User: The surface this minibinder covers is a patch of loops and strands, edged by a helix, on vanillate O-demethylase oxidoreductase from Enterobacterales.

Target: MEEYRWSPSQFVFERFTPAAENNTAAKNAFYIELASSGQRLQVAADQTIAQVLQHAGVEVVLSCEQGMCGSCITGVLDGLPEHRDSVLTAEEKAGNDQITLCCSRAKSPLLVLDL

Starting binder: GRERRLLEFYLRMRREYLERARRVLREVRRRRRSRRERIRAFRRVVMDLYRRFEAARREFDPRILEFYFMRIVREVRRIILLQ

Modelled complex:
């Protein structure tokens, strides 16, 4: 299996996770809202927040894309993140005021992001 | 050679962005900025660093650049978000 990093052409087609194990999680879909514009975007079960933002033309810094480096940490103004990263401390996760765009999802139907 | 120039680039970027992170921390403390404002400041520093590293891909191996980029981001996070 070949893996791509740093390449702009790869940011929408990640092959690291077993996508088949996630495609039945339609009940895991949610919305994000960009605080700067009020724009709402759906994050489907088979997408990451980062992918949805990139498709919408929002600049997102991705490096490790595995939740280990913190380059995609972003403020959360409302809603409850489902943290899947290994970079935020337990205290930071409990505060629910930031999220890693590359790997984390939502427990609430909407997250308002400080973007 | 090329390896030496890449190390020199990394050390210059590290010095520049750690110094910038320390200035951000001093301003955050002096102005009593909110946690939300700290997170915004962190993101701005990381975005600027990312643009510098993206520009460097014309000259240097992207895999090694990514490794160095991640190292600096973790140090910047430690300064701006954890101190």
């Amino acid at each position: 299996m070949e893996e791509y990093r740093w390449s702009p052409s790869q940011f929408v087609f990640e092959r690291f996770t077993p996508a088949a194990e996630n495609n039945t999680a339609a009940k895991n879909a949610f919305y994000i809202e960009l605080a700067s514009s009020g724009q709402r975007l759906q994050v489907a079960a088979d997408q990451t927040i980062a992918q949805v933002l990139q498709h919408a033309g929002v600049e997102v810094v991705l490096s490790c894309e595995q939740g280990m480096c913190g380059s995609c940490i972003t403020g959360v103004l409302d809603g409850l993140p489902e943290h899947r990263d290994s970079v935020l401390t337990a205290e930071e996760k409990a505060g629910n005021d930031q999220i890693t765009l590359c790997c984390s999802r939502a427990k609430s139907p909407l997250l308002v992001l400080d973007l | 050679g090329r390896e030496r120039r890449l190390l020199e680039f990394y050390l210059r970027m590290r010095r520049e962005y750690l110094e910038r992170a320390r200035r951000v921390l001093r301003e955050v403390r002096r102005r009593r900025r909110s946690r939300r404002e700290r997170i915004r400041a962190f993101r701005r520093v990381v975005m600027d660093l990312y643009r510098r590293f993206e520009a460097a891909r014309r000259e240097f191996d992207p895999r090694i650049l990514e490794f160095y980029f991640m190292r600096i981001v973790r140090e910047v996070r430690r300064i701006i978000l954890l101190q």

How does it sit?

Advisor: Binder helices 2 and 3 lie across the patch, with positions 35 to 51 on helix 2 and 62 to 82 on helix 3. Every structure and outcome here is a computational prediction, not an assay result. Mutations are always in the binder, and each design is compared with the baseline, the best so far.

User: What does P62L+M70A do? P62 has no stable partner, while M70 rests against target S63, C64 and C69.

Advisor: It is predicted to be tolerated, with essentially no change, so the baseline stays. L62 finds no partner and A70 only grazes the target. Binder V73 gains contact with target G70, perhaps compensating.

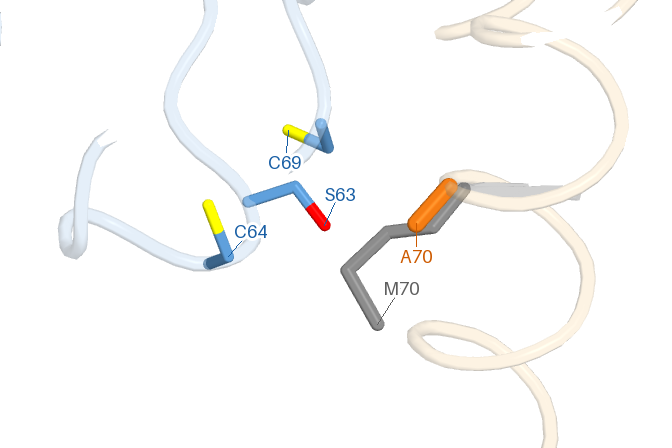
M70A beside target S63, C64 and C69, with the old side chain gray, the new orange and the target blue. Here and below, any dashes link polar atoms that lie close in one sampled model; only those that persist from model to model count as bonds in the text.

User: And R43Y+R51T+L82Y? R43 hydrogen-bonds to target T74 and touches I73, R51 salt-bridges target E59, and L82 brushes target E92.

Advisor: The prediction is severely damaging. No reliable placement emerges; losing both arginines' polar links may be why.

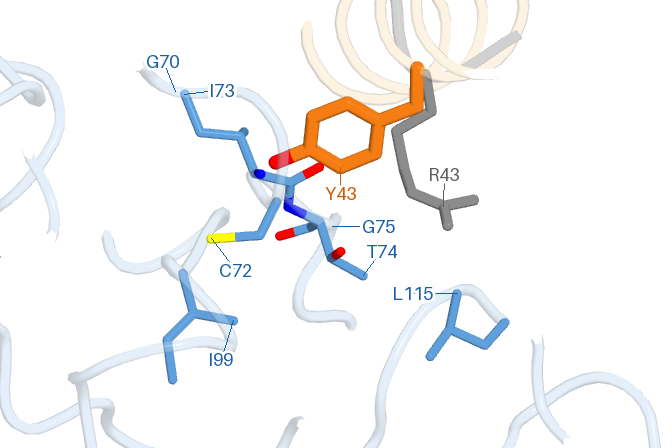
R43Y overlaid on the baseline pose, near target I73, T74 and L115.

User: What about F42Y+E66S? F42 leans on target I73, and E66 on target S63.

Advisor: This pair is predicted to be advantageous and becomes the baseline. Y42 keeps its contact and hydrogen-bonds to the target's G70 backbone, while S66 hydrogen-bonds to S63. Both hydroxyls plausibly help by anchoring target loops.

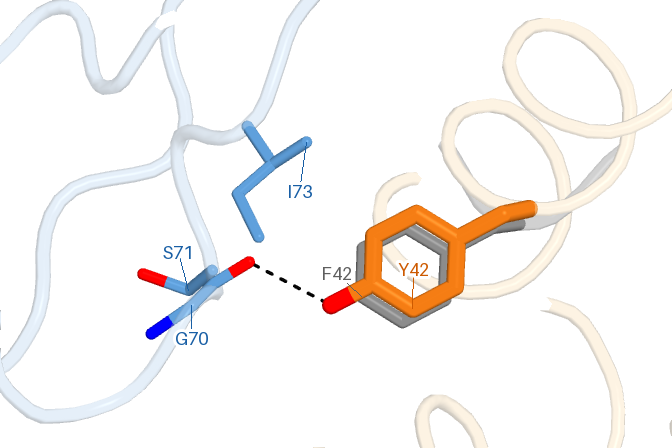
F42Y with target G70, S71 and I73.

User: How does R40E+Y42W+L82V fare? R40 salt-bridges target D114, Y42 holds target G70 and I73, and L82 skims target T89 and E92.

Advisor: It is predicted to be very damaging. E40 puts negative charge beside D114, and W42 loses the hydrogen bond and most contact, while V82 stays peripheral. Repulsion and poor ring fit are both plausible causes.

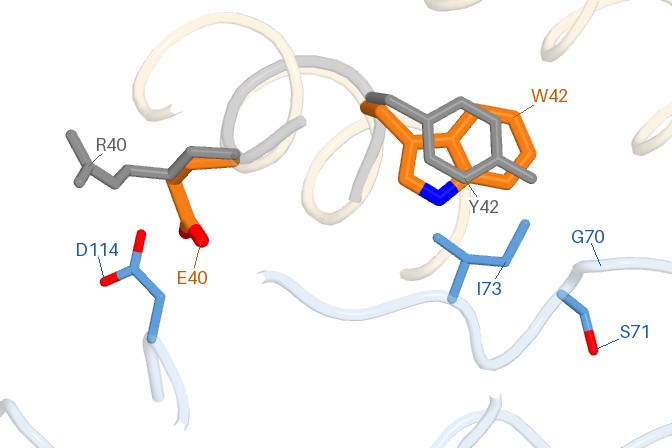
Y42W and R40E with target G70, I73 and D114.

User: And R35F+R51Q? In this baseline, R35 salt-bridges target E92 and D97, and R51 pairs with target E59.

Advisor: Heavily damaging, the predictions say, with no dependable binding arrangement. Removing positive charge opposite acidic residues at both ends of helix 2 may be too much.

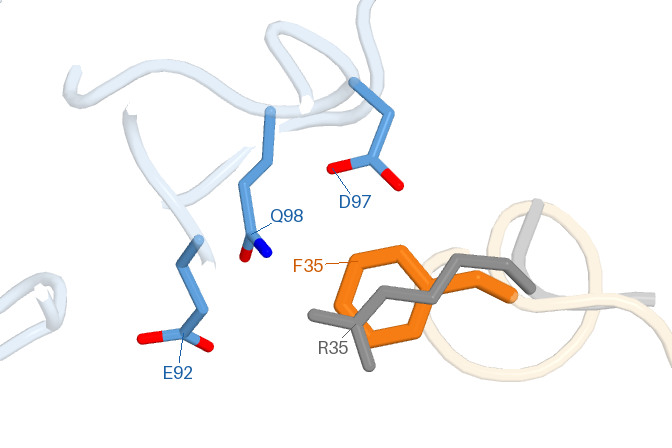
R35F overlaid on the baseline pose, near target E92, D97 and Q98.

User: What of M47R+Y50H? M47 lies against target E59 and V61, and Y50 against V61.

Advisor: These are predicted to be advantageous and join the baseline. Both keep their partners, while binder R43 and R74 gain hydrogen bonds to the backbone of target I73 and M68, respectively. Arginine may suit the acidic E59, although no salt bridge appears.

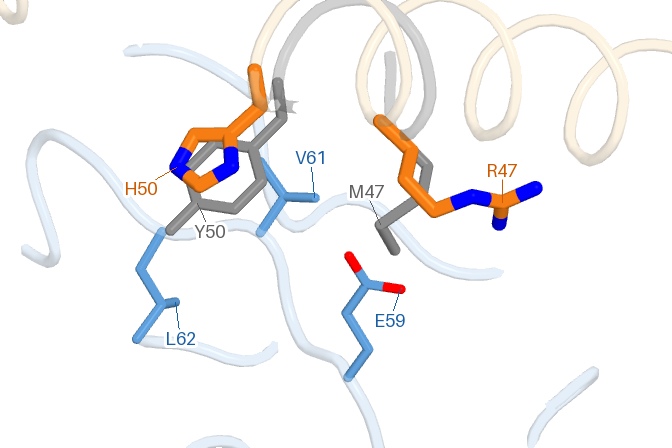
M47R and Y50H with target E59, V61 and L62.

User: Consider R35N+R40H+R78E. R35 salt-bridges target E92 and D97, R40 does likewise with target D114, and R78 has no lasting contact.

Advisor: The trio is predicted to be advantageous, making a new baseline. N35 hydrogen-bonds to D97 and H40 to D114, which binder R36 now also lies against. E78 has no partner. Shorter polar groups apparently suffice here, though no single mutation can be credited.

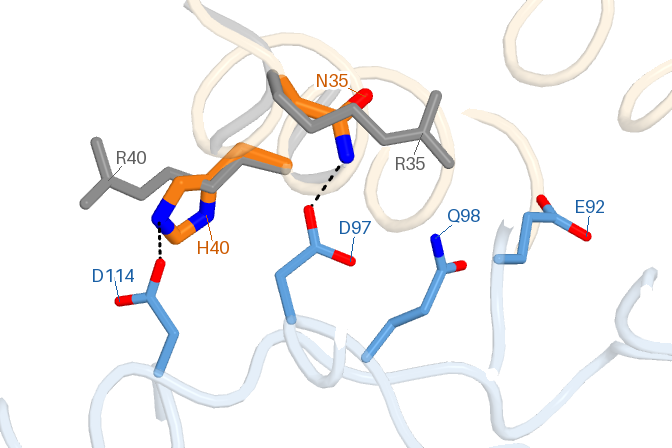
R35N and R40H with target E92, D97 and D114.

User: And Y42W+S66V? Y42 hydrogen-bonds to target G70, and S66 to target S63.

Advisor: The predicted effect is strongly damaging. Both replacements merely graze the target and neither hydrogen bond survives, suggesting that these loops favor well-placed hydroxyls over hydrophobic bulk.

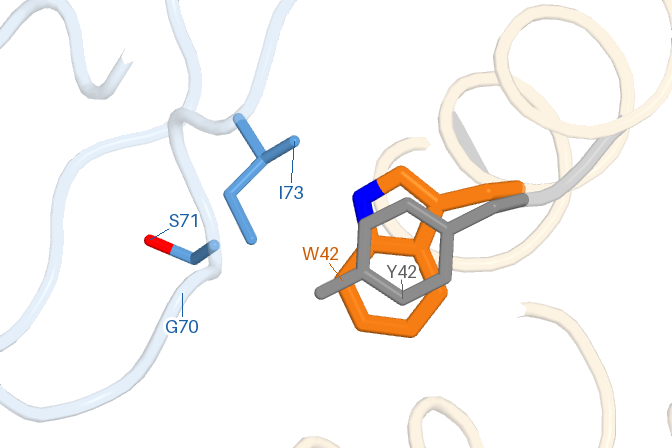
Y42W with target G70, S71 and I73.

User: What about R36I+R77Y+L82I? R36 touches target L77 and salt-bridges D114. Binder R77 contacts target I73 and L88, hydrogen-bonds to V87's backbone and salt-bridges E92. L82 is marginal.

Advisor: This is predicted to be damaging. I36 contacts target G75, L77 and D97, Y77 hydrogen-bonds to V87 and E92, and I82 remains marginal. The new contacts may not repay the lost salt bridges.

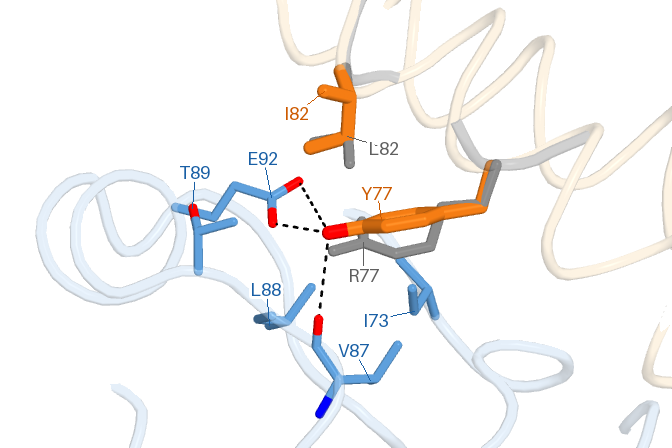
R77Y and L82I with target V87, L88 and E92.

User: And R47S+R77N? R47 covers target E59 and V61, while binder R77 reaches target I73, V87, L88 and E92.

Advisor: Here the prediction is very damaging, and the binder's position becomes uncertain. Short, neutral side chains probably cannot span those gaps.

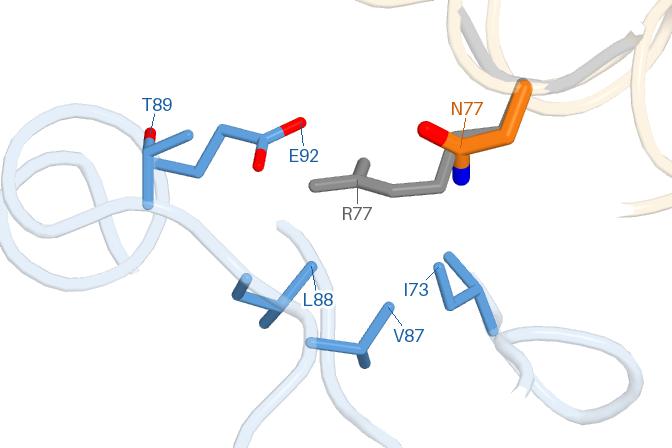
R77N overlaid on the baseline pose, near target V87, L88 and E92.

User: How about V46I+S66F? V46 sits against target S71, and S66 hydrogen-bonds to target S63.

Advisor: That pair is predicted to be severely damaging. No credible complex forms, perhaps because larger side chains crowd the loops and S66's hydroxyl is gone.

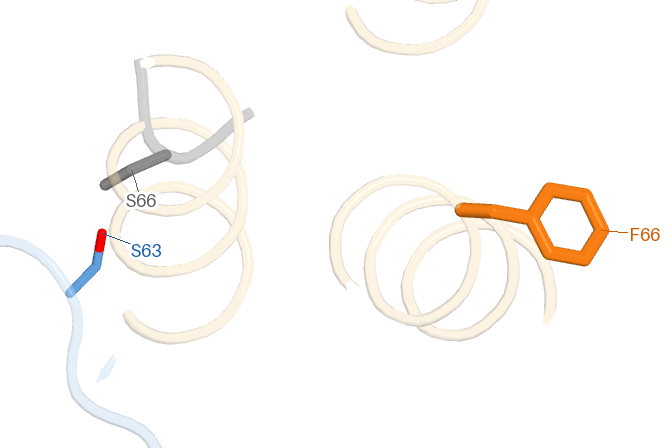
S66F overlaid on the baseline pose, beside target S63.

User: What does N35F+R43Q+S66D do? N35 hydrogen-bonds to target D97, and S66 to target S63. R43 both bonds to and nestles against target I73 and T74.

Advisor: Strongly damaging is the predicted verdict. F35 touches target D97 and Q98 without a hydrogen bond, and D66 hardly reaches S63. Q43 keeps the hydrogen bonds but loses the packing, so arginine's length may matter too.

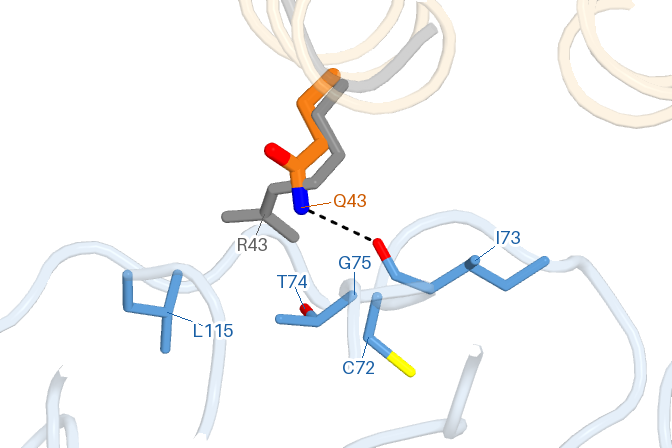
R43Q with target I73, T74 and L115.

User: And I39E+R43V+R47Q? I39 meets target Q98, R43 grips target I73 and T74, and R47 covers target E59 and V61.

Advisor: Together they are predicted to be highly damaging, leaving no trustworthy pose. Valine's side chain cannot hydrogen-bond, and the shift toward negative charge probably suits this acidic surface poorly.

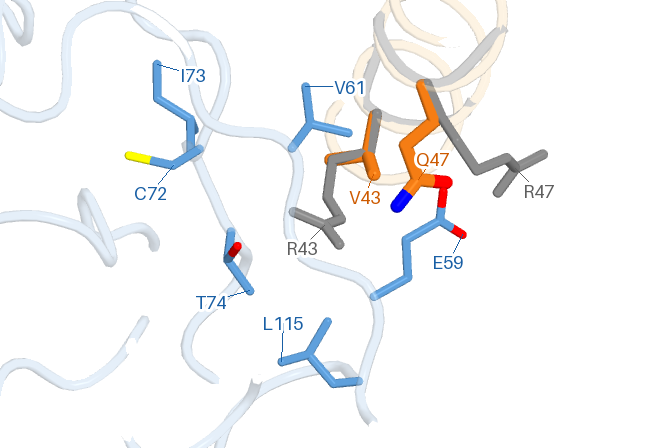
R43V and R47Q overlaid on the baseline pose, near target E59, V61, I73 and T74.

User: What of R36L+V73I? R36 contacts target L77 and salt-bridges D114, and binder V73 rests on target S71.

Advisor: It is predicted to be damaging. L36 meets target G75, L77 and D97 but gives up the salt bridge, as isoleucine did. Binder I73 only skims the target loop, possibly fitting less well than valine.

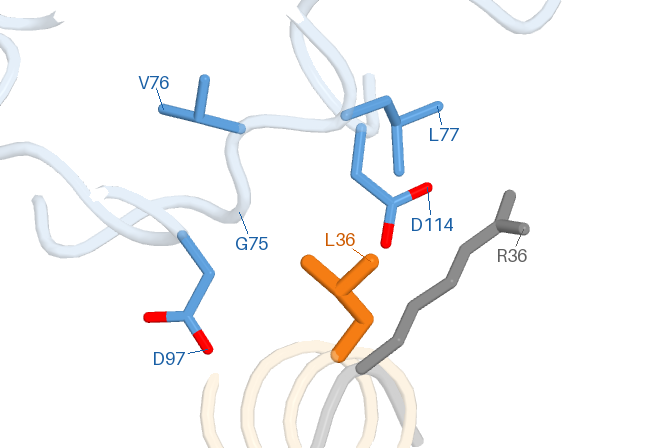
R36L with target G75, L77, D97 and D114.

User: And R43W+R47L? R43 hydrogen-bonds to target I73 and T74, and R47 lies along target E59 and V61.

Advisor: The predictions make this very damaging. L47 keeps its partners, but W43 trades those hydrogen bonds for contact with target L115. Lost bonds and lost positive charge could both contribute.

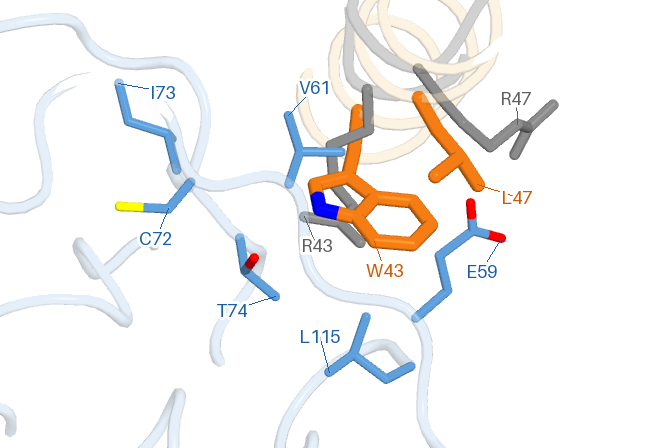
R43W and R47L with target E59, V61, I73, T74 and L115.

User: How does R36E+R47Y+L81F fare? R36 salt-bridges target D114, R47 covers target E59 and V61, and L81 brushes target E92 and Q98.

Advisor: It is predicted to be severely damaging, with no convincing placement. E36 would probably repel D114, and Y47 removes positive charge near E59.

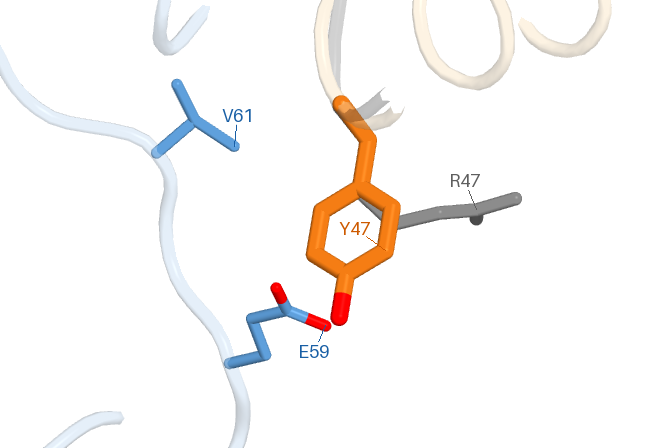
R47Y overlaid on the baseline pose, near target E59 and V61.

User: Which design is best overall?

Advisor: The one carrying R35N+R40H+F42Y+M47R+Y50H+E66S+R78E. It is predicted to be far better than the start, with a confidently modelled interface.

Final binder: GRERRLLEFYLRMRREYLERARRVLREVRRRRRSNRERIHAYRRVVRDLHRRFEAARREFDPRILSFYFMRIVREVREIILLQ

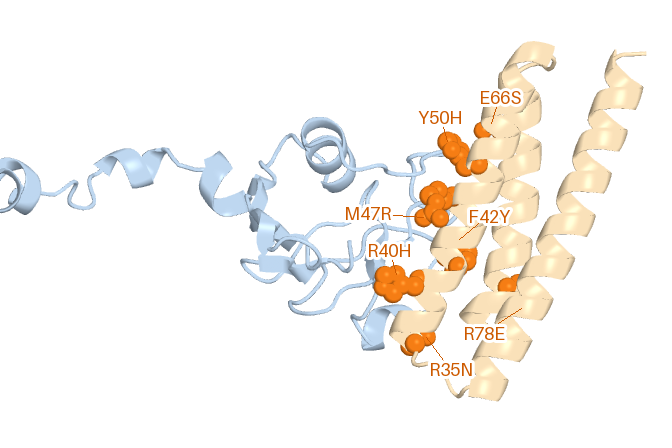
The final complex, with the target pale blue, the binder pale orange and mutated side chains as orange spheres.

User: What does this target want from a binder?

Advisor: The predictions favor arginines at binder positions 36, 47, 51 and 77, facing the target's acidic D114, E59 and E92, and at 43, gripping target I73 and T74. They favor hydroxyls on Y42 and S66 for the target's G70 backbone and S63, and shorter polar N35 and H40 for target D97 and D114.

Binder V46, F69 and V73 supply hydrophobic contact around target S71, with I39 against target Q98 and H50 against target V61. Position 70 appears forgiving.

The predictions disfavor acids near target D114, tryptophan at 42, larger side chains at 66, and replacing R36, R43, R51 or R77. Because every design combines mutations, these preferences remain inferences.